# Substitutions in a nanobody designed against a bacterial YggU family protein

Target, a bacterial YggU family protein: MYIRVRVAAGAKKESFEQVSEDSFLVSVKDPAEQNFANRRVLELIAAHFGINPKQVRIISGHHSPGKILSVPD

Starting nanobody (VHH): QVQLVESGGGLVQAGGSLRLSCAASGYISSIGEMGWYRQAPGKERELVAGILTGSGITYYADSVKGRFTISRDNAKNTVYLQMNSLKPEDTAVYYCAADQRFTFRPDYWGQGTQVTVSS

A model of the two together, with the target as the first chain:
């Protein structure tokens, strides 16, 4: 299953919002460098779906605010 | 239908600035996100910056954060991209895009405006 995410890295406050069936808006305090922001995004998505972060994969957008992720069906 | 018209592109020396404008018209009440994409020769189109029309939350590609600023004038239904500290690698066609219903899949695209940064 694919989901779409918009990410604001280096934000003052963390936030997580589902804005449609398959679309999420995420702000993380982590910086974009060295995948810190990406790791936090994966953790938040995994928590939302009740799964292990290792089960969430970035399909596209590693350096983009617009990401496509895969999660188990 | 929604029409998007970009303006403000051009030729600029490295370190310079440009401001892009995108005017939206037509059936715009349901637009949830507007943004700027760019496409350099031989590369895929990439999201550069976006803004949610309701909350005003903005987000940027890693490569432009701190140099580019997206903003919106609600009264004119216009989105701007202020581009500072331009680099030759910013050279691309810049496209305005609009997304209905927060799907994060742009439904409408402008024709594009060329930005060329000379060294």

The site lay mainly on target strands carrying Arg4, Arg6, Val19, Ser23 and Leu25, with His63 and Pro65 in an adjoining loop. The nanobody met it through its three variable loops (CDR1 to CDR3) and its framework. Numbering is sequential along each chain.

All structures were computed, so every effect on binding is a prediction rather than a measurement. Each candidate carried substitutions in the nanobody and was compared with the parent sequence, the best design up to that point.

## Threonine 103 to serine

Thr103, in CDR3, made a backbone hydrogen bond with target Ser23. With serine there, the modelled interface was essentially unchanged, and the parent was kept. The bond persisted, suggesting that it did not need threonine's methyl group.

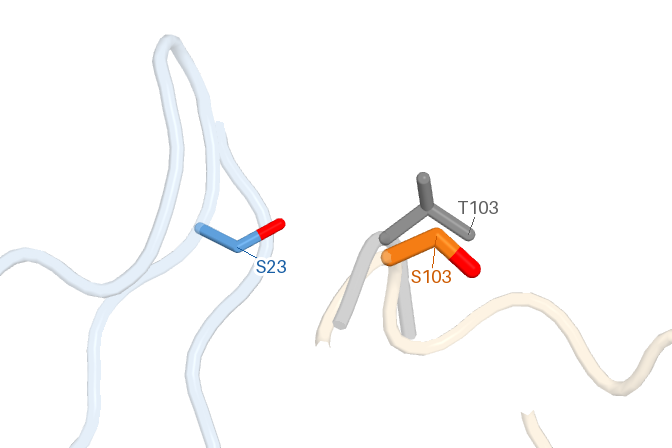
Threonine 103 to serine beside target Ser23, with the old side chain gray, the new one orange and target residues blue. The close-ups each come from a single predicted structure, whose polar contacts are dashed; the discussion ignores those that don't recur across predictions.

## Tyrosine 59 to phenylalanine, arginine 101 to glutamine and arginine 105 to glycine

Tyr59, in CDR2, rested against target Arg6 and Pro65. In CDR3, Arg101 had no stable partner, while Arg105 touched the like-charged target Arg4. The three substitutions were computed to be unfavorable and were dropped. No reliable binding arrangement emerged, so any relief of charge repulsion could not be separated from lost packing.

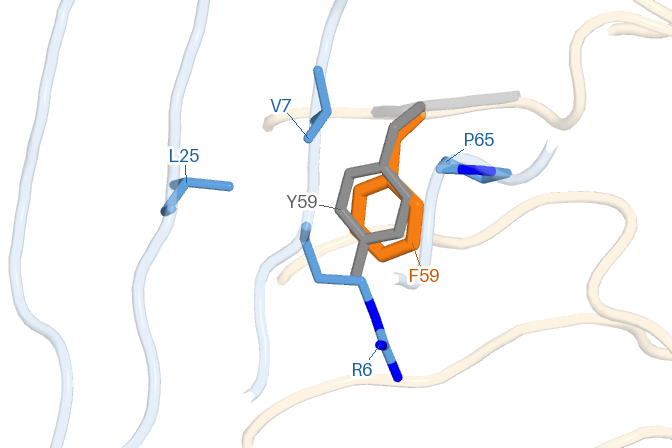
Tyrosine 59 to phenylalanine, overlaid on the parent complex near target Arg6, Val7, Leu25 and Pro65.

## Glutamate 33 to lysine and threonine 103 to isoleucine

Glu33, in CDR1, formed a salt bridge with target Arg6, and Thr103 bonded to target Ser23. The modelled interface deteriorated, and the parent stood. The candidate's placement was uncertain. Lysine might have been repelled by the arginine, although isoleucine could also have contributed.

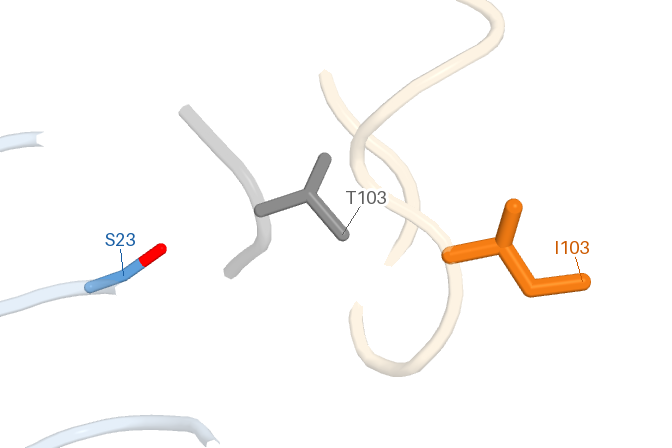
Threonine 103 to isoleucine, overlaid on the parent complex beside target Ser23.

## Isoleucine 57 to valine, phenylalanine 102 to tyrosine and phenylalanine 104 to proline

Ile57, in CDR2, grazed target Leu25. In CDR3, Phe102 lay against target Val19 and bonded to target Ser23, while Phe104 contacted target Arg4, Val5, Arg6, Val19 and Ser23 and made a backbone hydrogen bond with that Arg6. This combination was predicted to destabilize the complex and was discarded. No dependable structure resulted. Proline lacks both an aromatic ring and a backbone NH, making it a plausible but unproven cause.

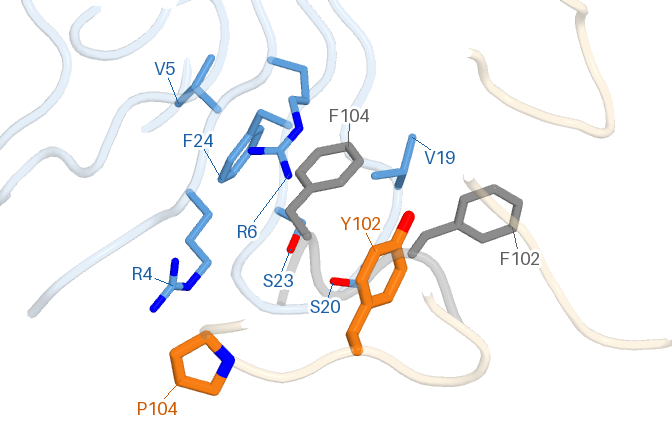
Phenylalanine 102 to tyrosine and phenylalanine 104 to proline, overlaid on the parent complex near target Arg4, Arg6, Val19 and Ser23.

## Tyrosine 59 to histidine and phenylalanine 104 to tryptophan

Tyr59 and Phe104 both leaned on target Arg6. Replacing them together was computed to be unfavorable, leaving the parent in place. The binding geometry was unresolved. A more polar histidine or a bulkier tryptophan might each have disturbed packing around the arginine.

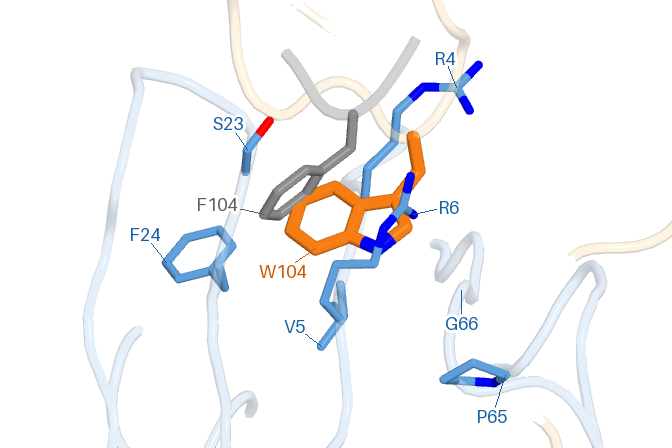
Phenylalanine 104 to tryptophan, overlaid on the parent complex near target Arg4, Arg6, Phe24 and Pro65.

## Threonine 58 to proline

Thr58, in CDR2, only brushed target Ala8. With proline, the modelled interface deteriorated, and the substitution was rejected. The candidate could not be placed reliably. So marginal a contact did not explain this, but proline may have distorted the backbone beside the nanobody's Tyr59.

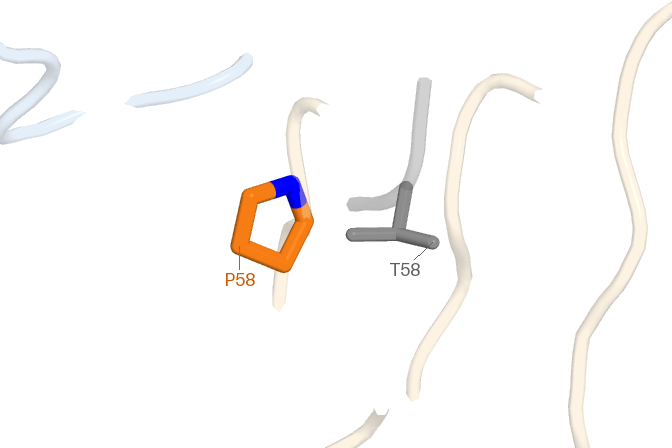
Threonine 58 to proline, with no target residue close enough to draw.

## Serine 55 to arginine, glutamine 100 to glutamate and phenylalanine 102 to asparagine

Neither Ser55 in CDR2 nor Gln100 in CDR3 had a lasting target contact, whereas Phe102 engaged target Val19 and Ser23. The modelled interface improved, and this candidate became the parent sequence. Arg55 formed a salt bridge with target Glu17, Glu100 remained unpartnered, and Asn102 still touched target Val19 but lost the backbone bond. The new charge pair was a likely contributor, though it was never tested alone.

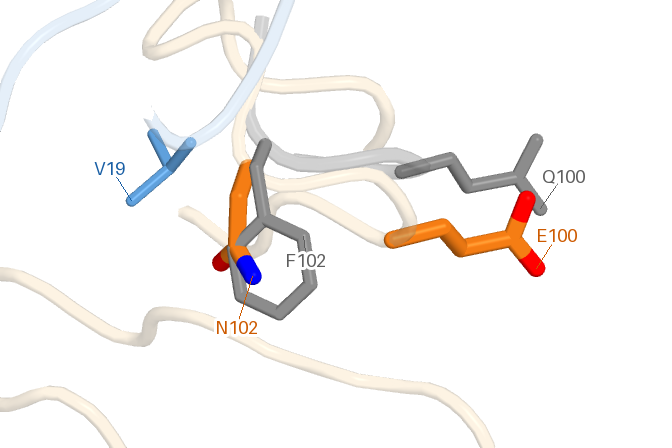
Phenylalanine 102 to asparagine and glutamine 100 to glutamate, shown with target Val19.

## Leucine 52 to alanine and asparagine 102 to phenylalanine

Leu52, in CDR2, sat against target Leu25, and Asn102 against target Val19. The pair was predicted to stabilize the complex greatly and was carried forward. Ala52 kept its contact, while the restored Phe102 covered target Val19 and made backbone hydrogen bonds with target Ser20 and Ser23. Packing also appeared between Glu33 and target Arg6, Arg55 and target Leu25, and Tyr59 and target Ala8. The smaller alanine may have let CDR2 settle closer while the ring seated CDR3, but their shares could not be separated.

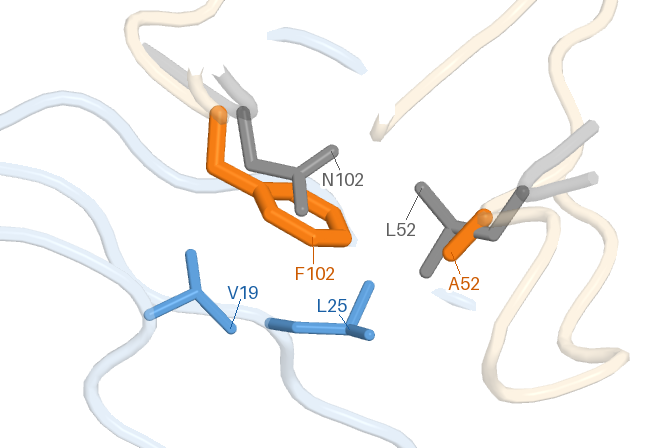
Asparagine 102 to phenylalanine and leucine 52 to alanine, with target Val19 and Leu25.

## Glycine 32 to lysine

Gly32, in CDR1, had no consistent contact with the target. Lysine was computed to be roughly neutral and was not retained. It found no partner either. The nanobody's Tyr37 gained a hydrogen bond to target Arg6, while Glu33 and Ala52 lost packing against target Arg6 and Leu25, respectively, and these changes may have offset one another.

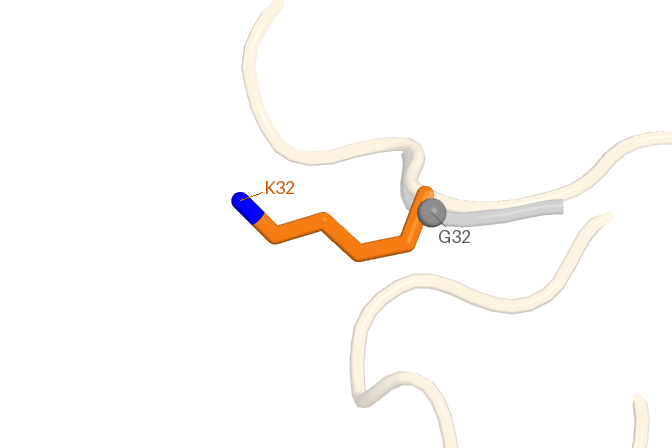
Glycine 32 to lysine, with no target residue within drawing distance.

## Phenylalanine 104 to glutamate

Phe104 now contacted target Arg4, Val5, Arg6, Val19, Ser23 and Phe24. Glutamate was predicted to destabilize the complex severely, so the parent was kept. No credible arrangement was found. Despite the two nearby target arginines, a negative charge apparently could not replace the ring's broad nonpolar surface.

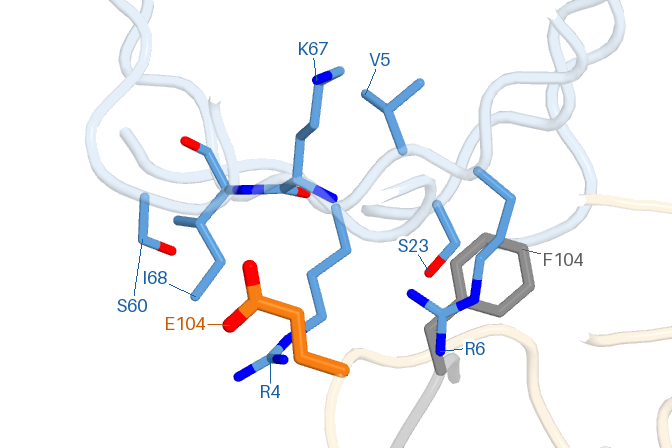
Phenylalanine 104 to glutamate, overlaid on the parent complex near target Arg4, Val5, Arg6 and Ser23.

## Threonine 103 to serine in the current parent

In this background, Thr103 made only glancing contact with target Arg4, Ser20 and Ser23. Serine was computed to be favorable and entered the parent sequence. It recovered the backbone hydrogen bond with target Ser23, although Phe104 lost contact with target Phe24. Removing the methyl group probably eased the loop's approach, an advantage absent from the starting design, where threonine already made that bond.

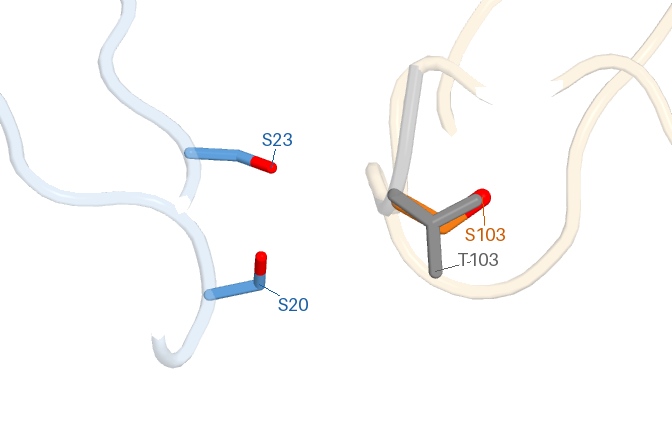
Threonine 103 to serine, with target Ser20 and Ser23.

## Phenylalanine 102 to glutamine

Phe102 covered target Val19 and made backbone bonds with target Ser20 and Ser23. With glutamine, the modelled interface deteriorated sharply, and the candidate was set aside. Its position on the target was indeterminate. The ring probably suited the nonpolar valine better than an amide did. Asparagine had been accommodated here earlier, but in another background and alongside other substitutions.

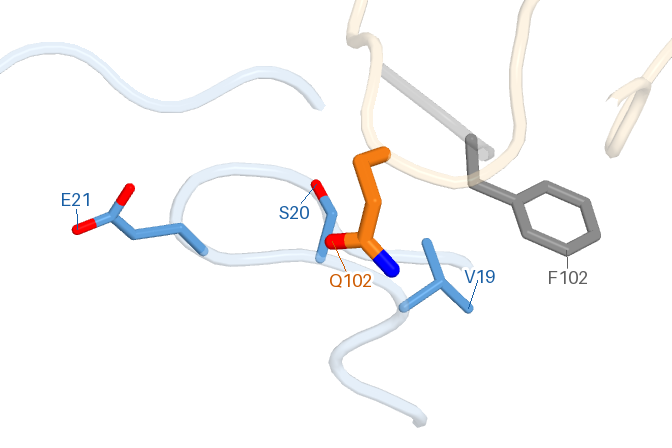
Phenylalanine 102 to glutamine, overlaid on the parent complex near target Val19, Ser20 and Glu21.

## Tyrosine 59 to arginine, serine 103 to glycine and phenylalanine 104 to tyrosine

Tyr59 spanned target Arg6, Ala8, Leu25 and Pro65. Ser103 bonded to target Ser23, and Phe104 lay against target Arg4, Arg6, Val19 and Ser23. The combination was computed to be highly unfavorable and was not adopted. Without a trustworthy structure, repulsion from target Arg6, a looser loop and a poorly accommodated hydroxyl all remained possible causes.

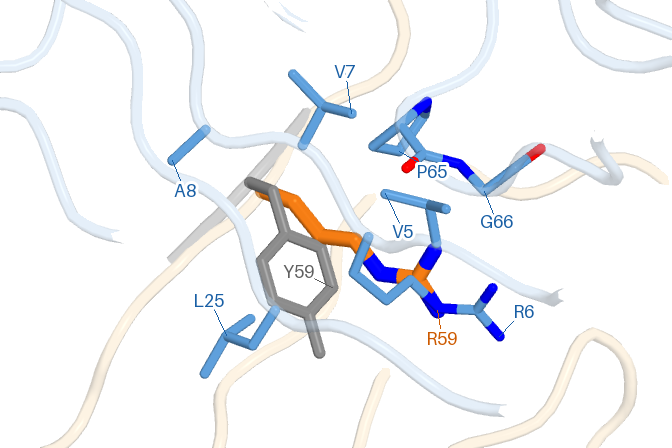
Tyrosine 59 to arginine, overlaid on the parent complex near target Arg6, Ala8, Leu25 and Pro65.

## Serine 103 to isoleucine

Ser103 held its backbone bond with target Ser23. Isoleucine was predicted to destabilize the complex, and serine stayed. That bond survived, and Phe104 regained contact with target Phe24, but Phe102 lost its backbone bonds with target Ser20 and Ser23, and Phe104 its bond with target Arg6. The bulky, branched side chain probably shifted its neighbors out of alignment.

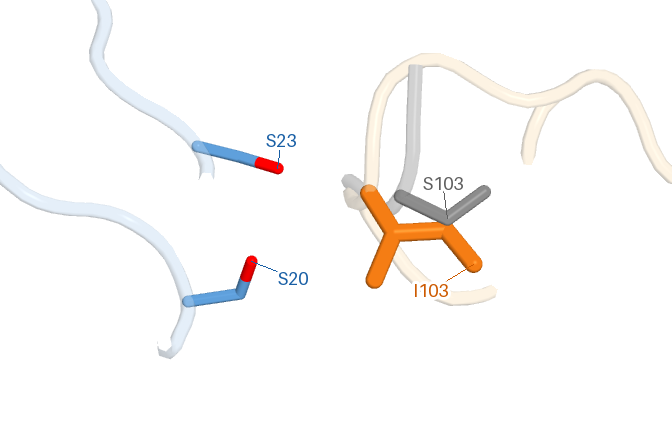
Serine 103 to isoleucine, with target Ser20 and Ser23.

## Phenylalanine 104 to leucine

Phe104 combined packing across four target residues with a backbone bond to target Arg6. On substitution with leucine, the modelled interface deteriorated markedly, and the parent was retained. Leu104 kept the bond and most contacts but touched target Leu25 instead of Val19, while Phe102 lost its bond with target Ser23. Hydrophobicity alone seemed insufficient without the ring's shape and reach.

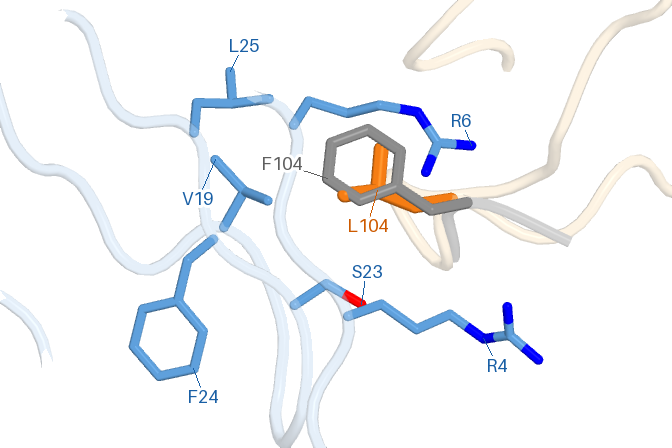
Phenylalanine 104 to leucine among target Arg4, Arg6, Val19, Ser23, Phe24 and Leu25.

## Phenylalanine 104 to glutamate in the current parent

Phe104, now beside Ser103, still lay against target Arg4, Arg6, Val19 and Ser23. Glutamate was again computed to be strongly unfavorable and was rejected. The complex was once more poorly defined, consistent with a need for the ring in both backgrounds.

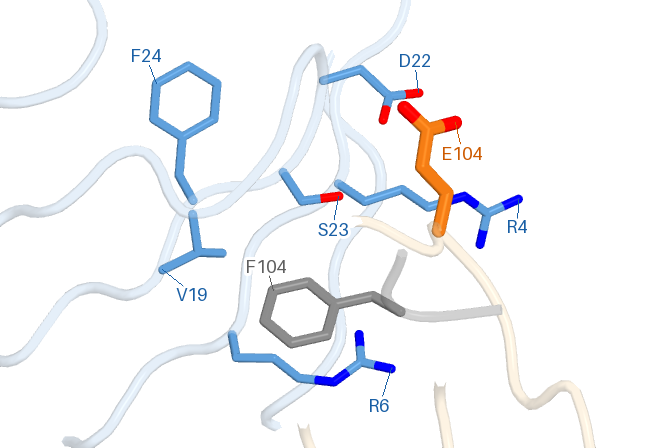
Phenylalanine 104 to glutamate, overlaid on the parent complex near target Arg4, Arg6, Val19 and Asp22.

## The resulting design and the target's preferences

The best design carried leucine 52 to alanine, serine 55 to arginine, glutamine 100 to glutamate and threonine 103 to serine. Its interface was modelled with confidence and predicted to be far more favorable than the starting one.

Final nanobody: QVQLVESGGGLVQAGGSLRLSCAASGYISSIGEMGWYRQAPGKERELVAGIATGRGITYYADSVKGRFTISRDNAKNTVYLQMNSLKPEDTAVYYCAADERFSFRPDYWGQGTQVTVSS

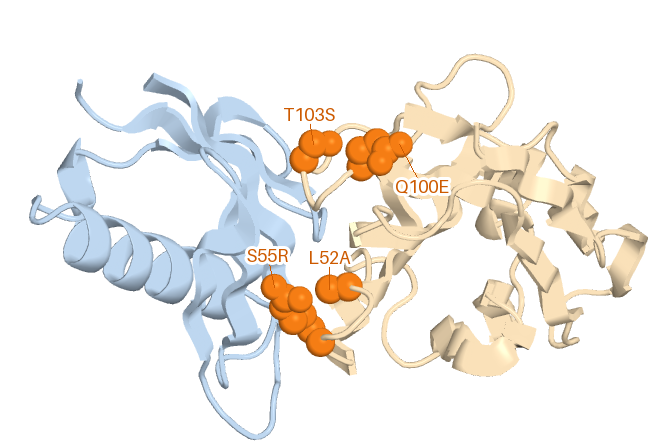
The whole final complex, with the target pale blue, the nanobody pale orange and side chains differing from the start as orange spheres.

The predictions favored a CDR3 with phenylalanine at 102 over target Val19, a small serine at 103, and phenylalanine at 104 against target Arg4 and Arg6, all three making backbone hydrogen bonds. The nanobody's Arg105 paired with target Asp22 despite lying near target Arg4.

Elsewhere, the favored design met target Arg6 with acidic Glu33, nonpolar Leu47 and aromatic Tyr59. It surrounded target Leu25 with small Ala52, Ile57 and Arg55, whose positive charge complemented target Glu17. Framework Asp62 and Lys65 added hydrogen bonds to target His63 and Ala9, respectively. Most of these preferences were not tested individually.

The predictions argued most clearly against glutamate or leucine at nanobody position 104, glutamine at 102, isoleucine at 103 and proline at 58. Reversing the charge at 33 or replacing Tyr59 also appeared unfavorable, but only in combination with other substitutions.